The starting design was a 90-residue helical minibinder against a DUF3006 domain-containing protein from Natrialbaceae. Its first helix and the following loop lay along the target's strands, helix 4 sat against a helical stretch, and helix 2 reached both surfaces.

Target sequence: MTETYTATLDRIVDGQTAVLLLEENGETVDQLDVDVTRLPPAAQHEGSVLEITVEASEPCEAEYLPEVTQSRKESAQERLDRLSTKLSDRD

Starting binder sequence: SESERIDARVSRRLRRLQRLVAQPPFVTHRQITIALDLVEDAQSPELLEEIIVFIQKAIKKAGKKAASQLRRVLAHGQERKEEKEAEAAQ

A model of the two together, with the target as the first chain:
């Protein structure tokens, strides 16, 4: 059985292992550790968003999603910035 | 109840986040975003307190920029906890 997940690269361990956080409806539901060299070169950094295809419980394909990666970084920063401003405004 | 179902899912997410933060490199940007999601999704003051305690510990492991962002999340969590406590007292 082949399944596809959206994943975020959380960290790279010892320059060798990419820790991928698998997502379901935007929520992290599982972790998958893969050899970082199996990922597209452009995606080999913290915060990259990928589409991961899993066959028989083994990752077999990874596609970098650069537009999603950028959009999530911008959205996350805006959320954090709004917290500081919103708290200040409540006084 | 729906509130209890939400909190059960939030609690599972917190346990996963706790495991992630226990390993270097400590406290990534994604983990800060997950912590914010937990603060915003939690429904009970008891679970918010658990999240607050976790964030306080994570700040000690974090680099300067991550700690600053986590302090913003912490303040938001404390405000939400007070809000939920006030609702429960009515």
């Amino acid at each position: 059985m082949t399944e596809t997940y959206t994943a975020t690269l959380d960290r790279i361990v010892d320059g060798q292992t990419a820790v991928l956080l698998l997502e379901e409806n935007g929520e992290t539901v599982d972790q998958l550790d893969v050899d970082v060299t199996r990922l597209p070169p452009a995606a080999q950094h913290e915060g990259s968003v990928l589409e991961i295809t899993v066959e028989a419980s083994e990752p077999c394909e990874a596609e970098y999603l650069p537009e999603v990666t950028q959009s999530r970084k911008e959205s996350a920063q805006e959320r954090l910035d709004r917290l500081s401003t919103k708290l200040s405004d409540r006084d | 109840s729906e509130s209890e179902r939400i909190d059960a899912r939030v609690s599972r997410r917190l346990r996963r986040l706790q495991r992630l933060v226990a390993q270097p490199p400590f406290v990534t940007h994604r983990q800060i975003t997950i912590a914010l999601d937990l603060v915003e999704d939690a429904q009970s003051p008891e679970l918010l307190e658990e999240i607050i305690v976790f964030i306080q510990k994570a700040i000690k492991k974090a680099g300067k920029k991550a700690a600053s962002q986590l302090r913003r999340v912490l303040a938001h969590g404390q405000e939400r906890k007070e809000e939920k406590e006030a609702e429960a007292a009515q």

The binder's Thr28 and Gln31 hydrogen-bonded to target Asp10, its Asp37 and Glu40 formed salt bridges with target Arg79, and its Ile32, Leu36 and His76 covered the hydrophobic patch at target Leu80 and Leu83. Every structure and binding effect described here was computed, with nothing measured in the lab. Each step was compared with the working design, meaning the best variant up to that point, and only improvements were carried forward.

The first step changed binder Arg13 to Lys in helix 1, where the arginine rested against target Glu27. The variant was predicted to bind worse. Lysine kept that contact and formed a salt bridge with the glutamate, but binder Arg16 lost its hydrogen bond to the backbone of target Val29, which may have outweighed the new charge pair.

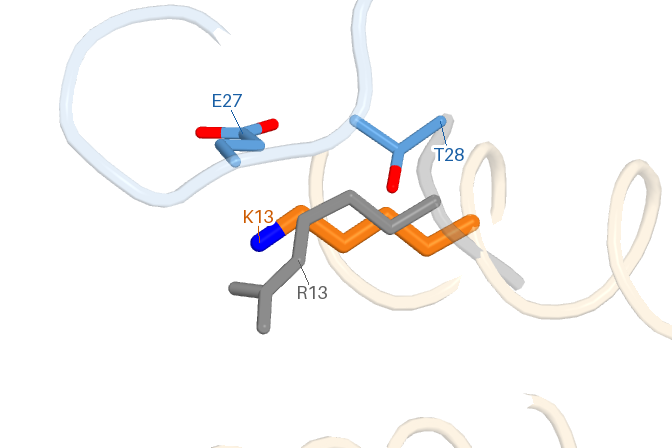
Arg13 to Lys, with the old side chain in gray, the new one in orange, and target Glu27 and Thr28 in blue. Only one of the repeated predictions is pictured each time, with dashes for its possible hydrogen bonds; the description keeps to bonds found in a majority of the models.

Next came Gln69 to Ile in helix 4, at a position that only grazed target Gln77 and Leu80. By the model, this made binding less likely. Isoleucine settled against target Leu80, and binder Arg16 gained a hydrogen bond to the backbone of target Thr28. Both looked helpful, so the contacts did not explain the result.

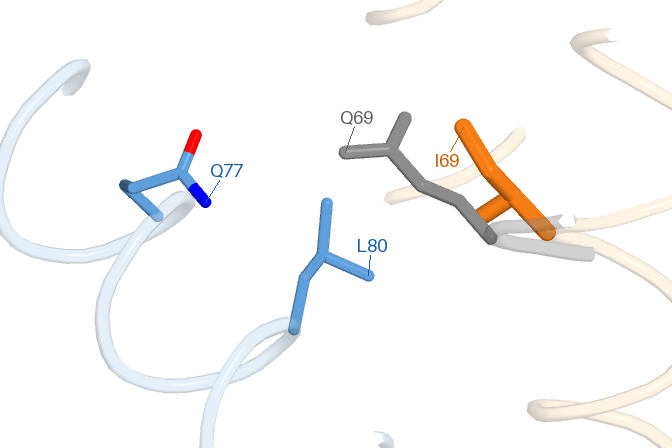
Gln69 to Ile, shown with target Gln77 and Leu80.

Step three paired His76 to Ile with Glu79 to Gln, both in helix 4. The histidine had leaned on target Leu83, and the glutamate had formed a salt bridge with target Arg90. Together the mutations were predicted to be very damaging. The binder could no longer be placed reliably on the target, leaving no contacts to read, and this step alone could not divide the blame.

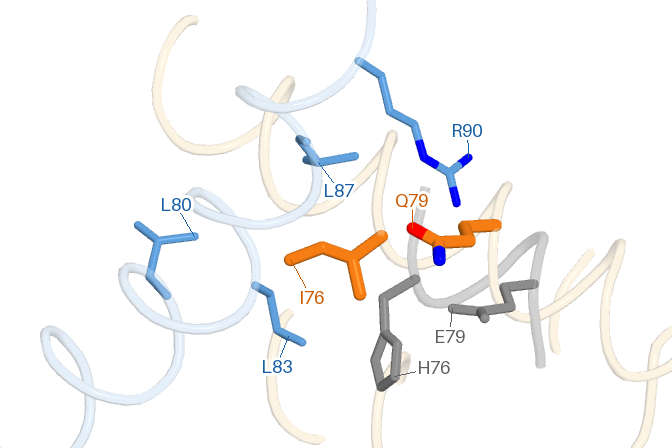
His76 to Ile and Glu79 to Gln, with target Leu80, Leu83, Leu87 and Arg90.

Ala75 to Val enlarged a helix 4 residue that just brushed target Leu87. Predicted binding stayed about level, so alanine remained. Valine made contact with target Lys86, suggesting that there was room for a little more bulk here but not much reward for it.

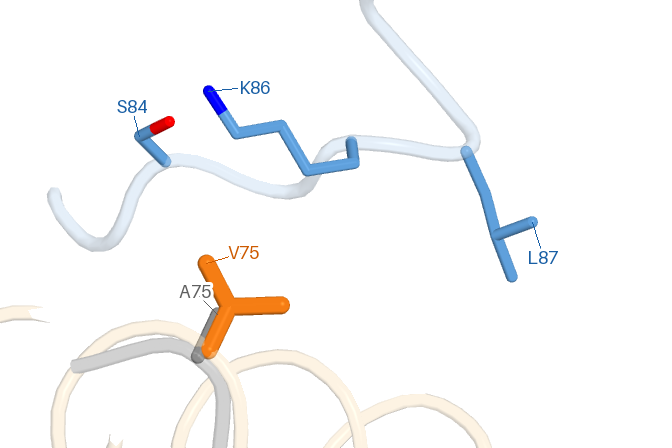
Ala75 to Val beside target Ser84, Lys86 and Leu87.

In helix 2, Leu36 to Phe replaced a side chain nestled against target Arg79 and Leu83. This variant was far less likely to bind, by the model, and no dependable bound arrangement emerged. Both residues are hydrophobic, but a broad, rigid ring may not have fitted the space that leucine occupied.

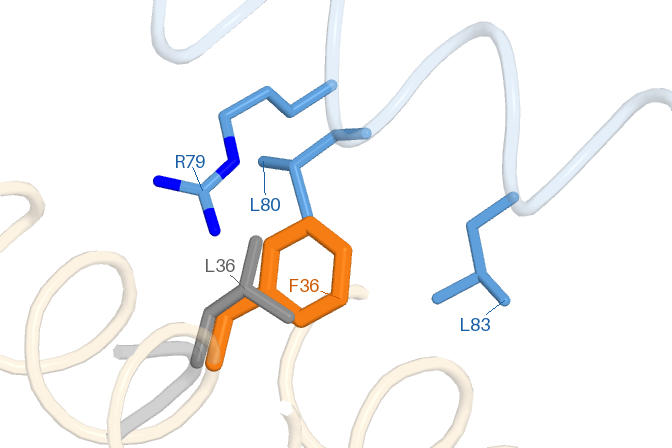
Leu36 to Phe, with target Arg79, Leu80 and Leu83.

Step six made Glu79 to Gln on its own, neutralizing the binder's partner for target Arg90. The mutation was predicted to be tolerated, with no gain to carry forward. Glutamine held no lasting contact with the target, while binder Gln23 came to rest on target Arg11. The salt bridge therefore seemed dispensable, which pointed to His76 to Ile, alone or in combination, as the trouble in step three.

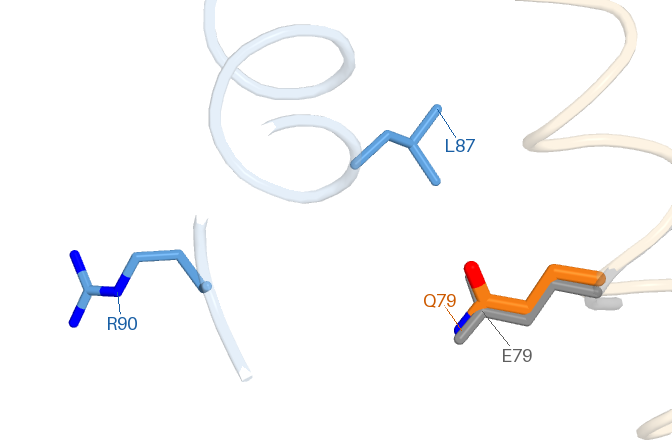
Glu79 to Gln, shown with target Leu87 and Arg90.

Pro24 to Gly altered the loop after helix 1, where the proline made only glancing contact with target Arg11. The variant was predicted to bind far better and became the working design. Glycine touched that arginine just as lightly, and binder Pro25 actually stopped packing against it, so added contact was not the explanation. Proline restricts the backbone whereas glycine frees it, and the loop may have let the flanking helices sit more comfortably.

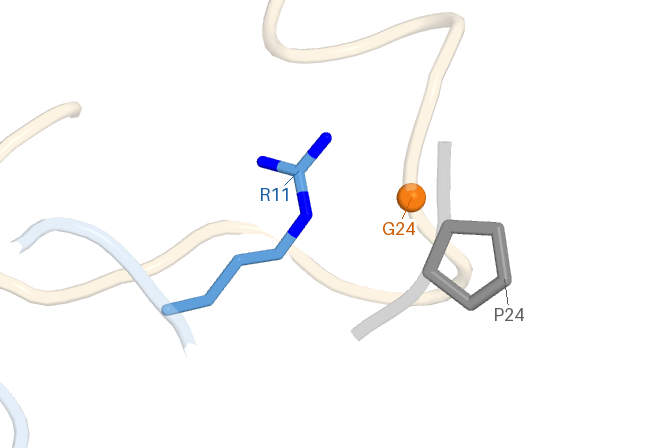
Pro24 to Gly next to target Arg11.

Step eight combined Arg16 to Gly, Gly24 to Thr and His76 to Trp. Binder Arg16 had lain against target Val29 and hydrogen-bonded to its backbone, Gly24 had skimmed target Arg11, and His76 had contacted target Leu83. The set was predicted to be severely damaging, and it gave no trustworthy complex. Glycine could have destabilized helix 1, threonine could have constrained the loop, or tryptophan could have crowded the interface, but none was tested separately.

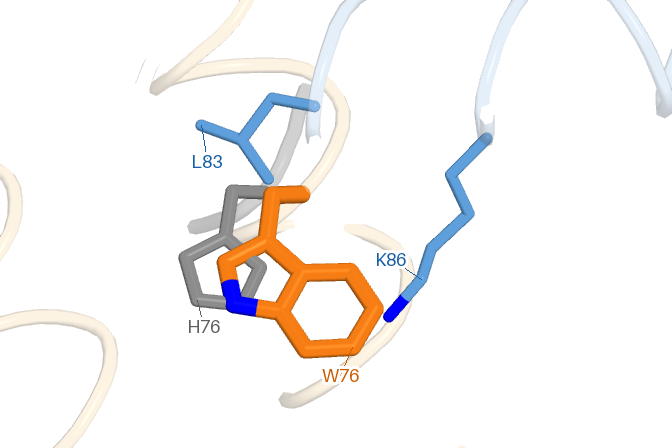
His76 to Trp, with target Leu83 and Lys86.

Binder Arg72 to Met followed, in helix 4, where the arginine lay across target Leu83 and Ser84. The model rated binding about as likely as before, and the mutation was not kept. Methionine retained those contacts and reached target Leu87. Elsewhere, binder Arg16 met target Thr28 and binder Glu79 formed a salt bridge with target Lys86. Apparently the position did not need a positive charge.

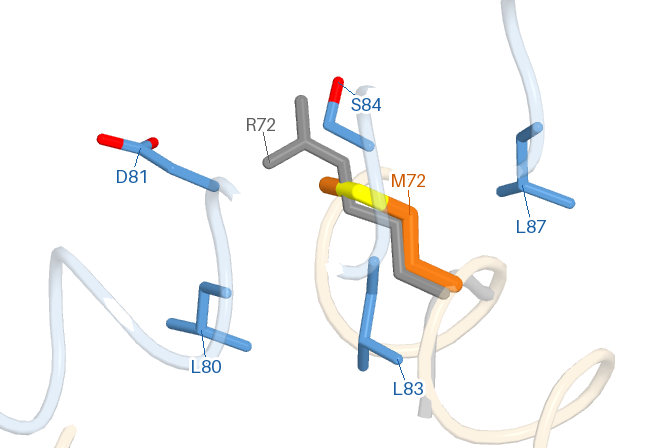
Arg72 to Met among target Leu80, Asp81, Leu83, Ser84 and Leu87.

Step ten joined Phe26 to Gly in the loop with Arg72 to Leu. The phenylalanine had scarcely reached target Glu46, and the arginine still lay on target Leu83 and Ser84. The pair was predicted to be advantageous, and both entered the working design. Leu72 extended the packing to target Leu87, while Gly26 lightly touched target Arg11. The backbone of binder Pro25 gained a hydrogen bond to that arginine, and binder Glu79 paired with target Lys86. Since methionine had made similar contacts without benefit, the freer loop or leucine's particular shape may have mattered, though neither was isolated.

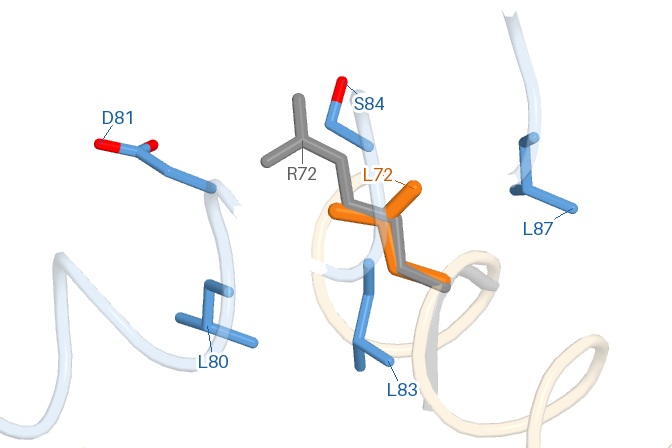
Arg72 to Leu among target Leu80, Asp81, Leu83, Ser84 and Leu87.

Helix 1 then received Arg13 to His and Val21 to Lys. The arginine had rested on target Glu27, and the valine had been at the fringe of target Arg11. Predicted binding was much worse. His13 touched target Glu27 and Thr28, hydrogen-bonding to the latter's backbone, and Lys21 grazed target Gln31. Binder Arg9, Arg12 and Arg16 gathered around target Glu27, the last two in salt bridges. However, Arg16 lost its bond to the target Val29 backbone, and binder Leu20 and Gln69 came away from target Leu21 and Leu80, respectively. The binder may have shifted, trading useful packing for exposed charge pairs.

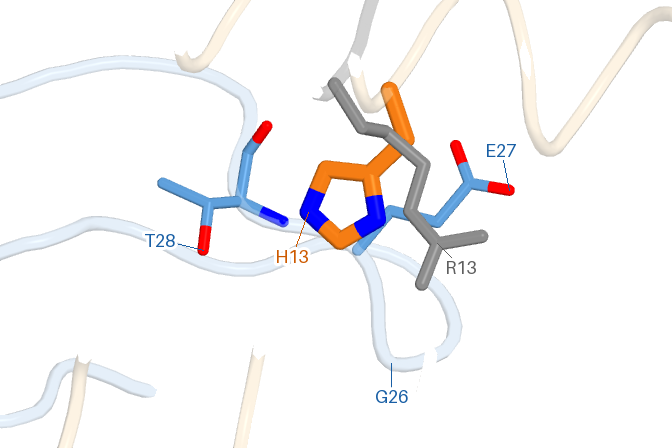
Arg13 to His, with target Gly26, Glu27 and Thr28.

Step twelve brought Leu36 to Tyr, Ala75 to Leu and Glu79 to Ser. In the working design, Leu36 contacted target Arg79 and Leu83, Ala75 sat on target Leu87, and Glu79 paired with target Lys86. By the model, the variant was much less likely to bind. Tyr36 and Leu75 kept their predecessors' partners, while Ser79 lost the salt bridge. Given the earlier phenylalanine result, the ring at position 36 was a reasonable suspect, although the other mutations could have contributed.

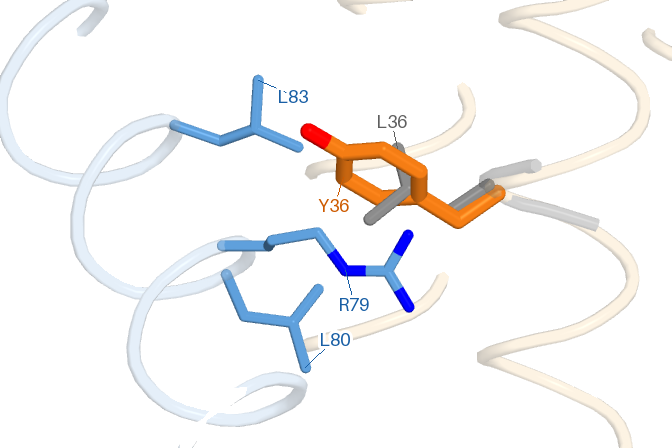
Leu36 to Tyr beside target Arg79, Leu80 and Leu83.

The next step made His29 to Phe in helix 2, along with Glu49 to Arg and Lys60 to Pro in helix 3. The histidine had only brushed target Ala76 and Leu80, and the other two had no persistent target contact. The combination was predicted to be tolerated, leaving the working design unchanged. Phe29 pressed against both target residues, while Arg49 and Pro60 stayed out of the interface. A packing gain could have been masked by the cost of proline in a helix.

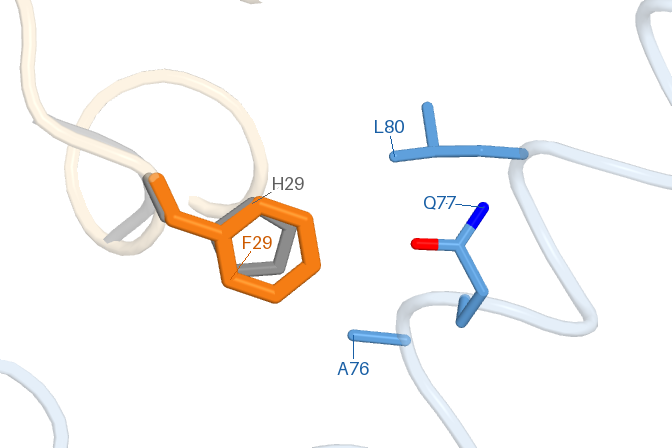
His29 to Phe, with target Ala76, Gln77 and Leu80.

Ile34 to Met changed a helix 2 residue in marginal contact with target Leu21 and Thr28. It made little difference to predicted binding, and isoleucine stayed. Methionine touched the same residues just as faintly, so its longer, more flexible chain seemed to find nothing extra to hold.

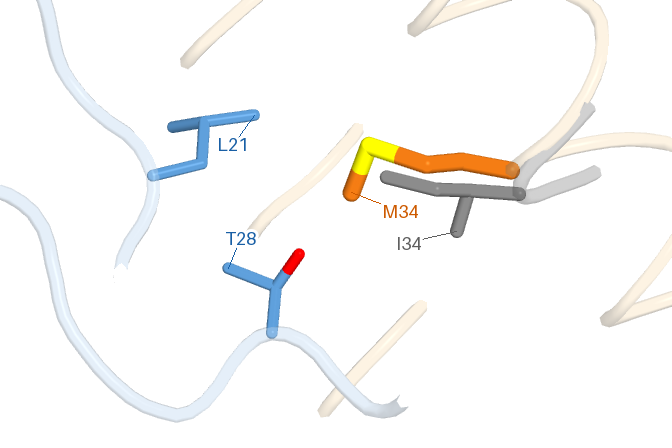
Ile34 to Met near target Leu21 and Thr28.

Step fifteen combined Arg16 to Leu, His29 to Phe and Arg30 to Thr. Binder Arg16 had held target Val29 through packing and a backbone hydrogen bond, and His29 had skimmed target Ala76 and Leu80. Arg30, in helix 2, had touched target Thr8 and paired with target Glu23, but also sat near the like-charged target Arg72. The variant was predicted to bind better and became the working design.

Leu16 now lay along target Thr28, Val29 and Asp30, Phe29 covered target Ala76 and Leu80, and Thr30 kept the contact with target Thr8. Binder Leu20, Thr33 and Ile34 gained packing against target Gln31, Ala76 and Thr28, respectively, while Leu36 left target Leu83. Broader nonpolar contact and relief of charge repulsion plausibly outweighed the lost polar bonds, but the credit belonged to the set.

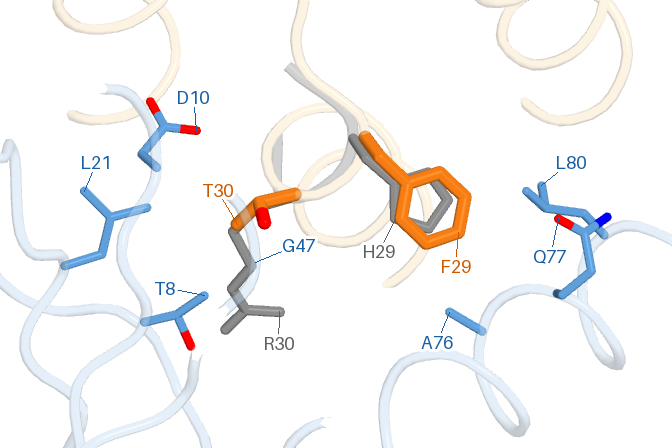
Arg30 to Thr and His29 to Phe, with target Thr8, Asp10, Leu21, Gly47, Ala76, Gln77 and Leu80.

Leu36 to Asp put a negative charge where the binder's leucine now leaned only on target Arg79. It was predicted to be tolerated without improving matters, so leucine was retained. Aspartate kept the contact and added a salt bridge to the arginine, perhaps offsetting the lost hydrophobic surface. Size seemed to matter more than polarity here, though the aromatic residues had been tried in different backgrounds.

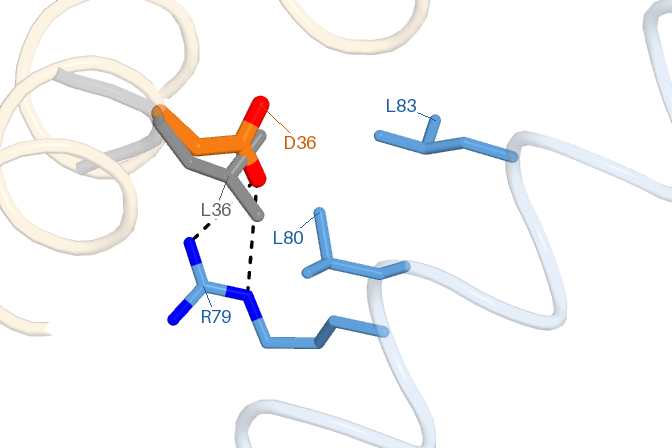
Leu36 to Asp, with target Arg79, Leu80 and Leu83.

The best design overall came from step fifteen and carried Arg16 to Leu, Pro24 to Gly, Phe26 to Gly, His29 to Phe, Arg30 to Thr and Arg72 to Leu. It was predicted to bind far better than the start, with a confidently modelled interface.

Final binder sequence: SESERIDARVSRRLRLLQRLVAQGPGVTFTQITIALDLVEDAQSPELLEEIIVFIQKAIKKAGKKAASQLRLVLAHGQERKEEKEAEAAQ

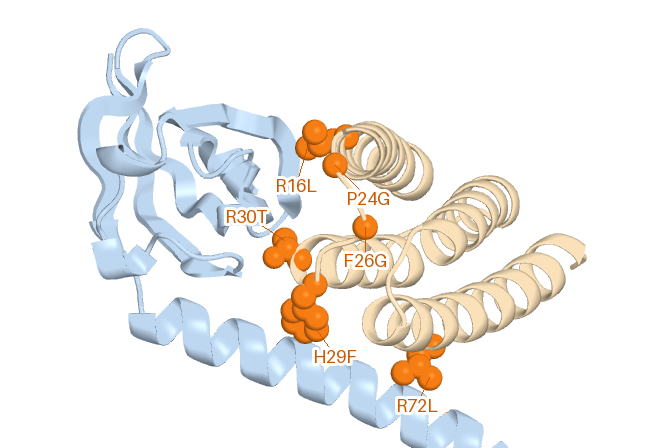
The whole final complex, with the target in pale blue, the binder in pale orange and the side chains that differ from the start as orange spheres.

Along this target's strands, the predictions favored a binder with leucines at 16 and 20 for packing, Arg9 and Arg13 facing target Glu27, and a small neutral residue at 30. Binder Thr28 and Gln31 supplied hydrogen bonds to target Asp10, though they were never varied. The clearest single preference was glycine at loop position 24, with glycine at 26 favored as part of a pair. Against the target's helical stretch, the preferred binder placed Phe29, Leu72, Ala75 and His76 over the nonpolar surface of target Ala76, Leu80, Leu83 and Leu87, and kept acidic side chains at 37 and 40 beside target Arg79.

The predictions argued against aromatic rings at binder position 36, where leucine or aspartate served, and against lysine at 13 or isoleucine at 69. Replacing His76, or pairing His13 with Lys21, also looked risky, although that evidence came only from combined mutations. Extra salt bridges or packing contacts did not by themselves reliably improve predicted binding.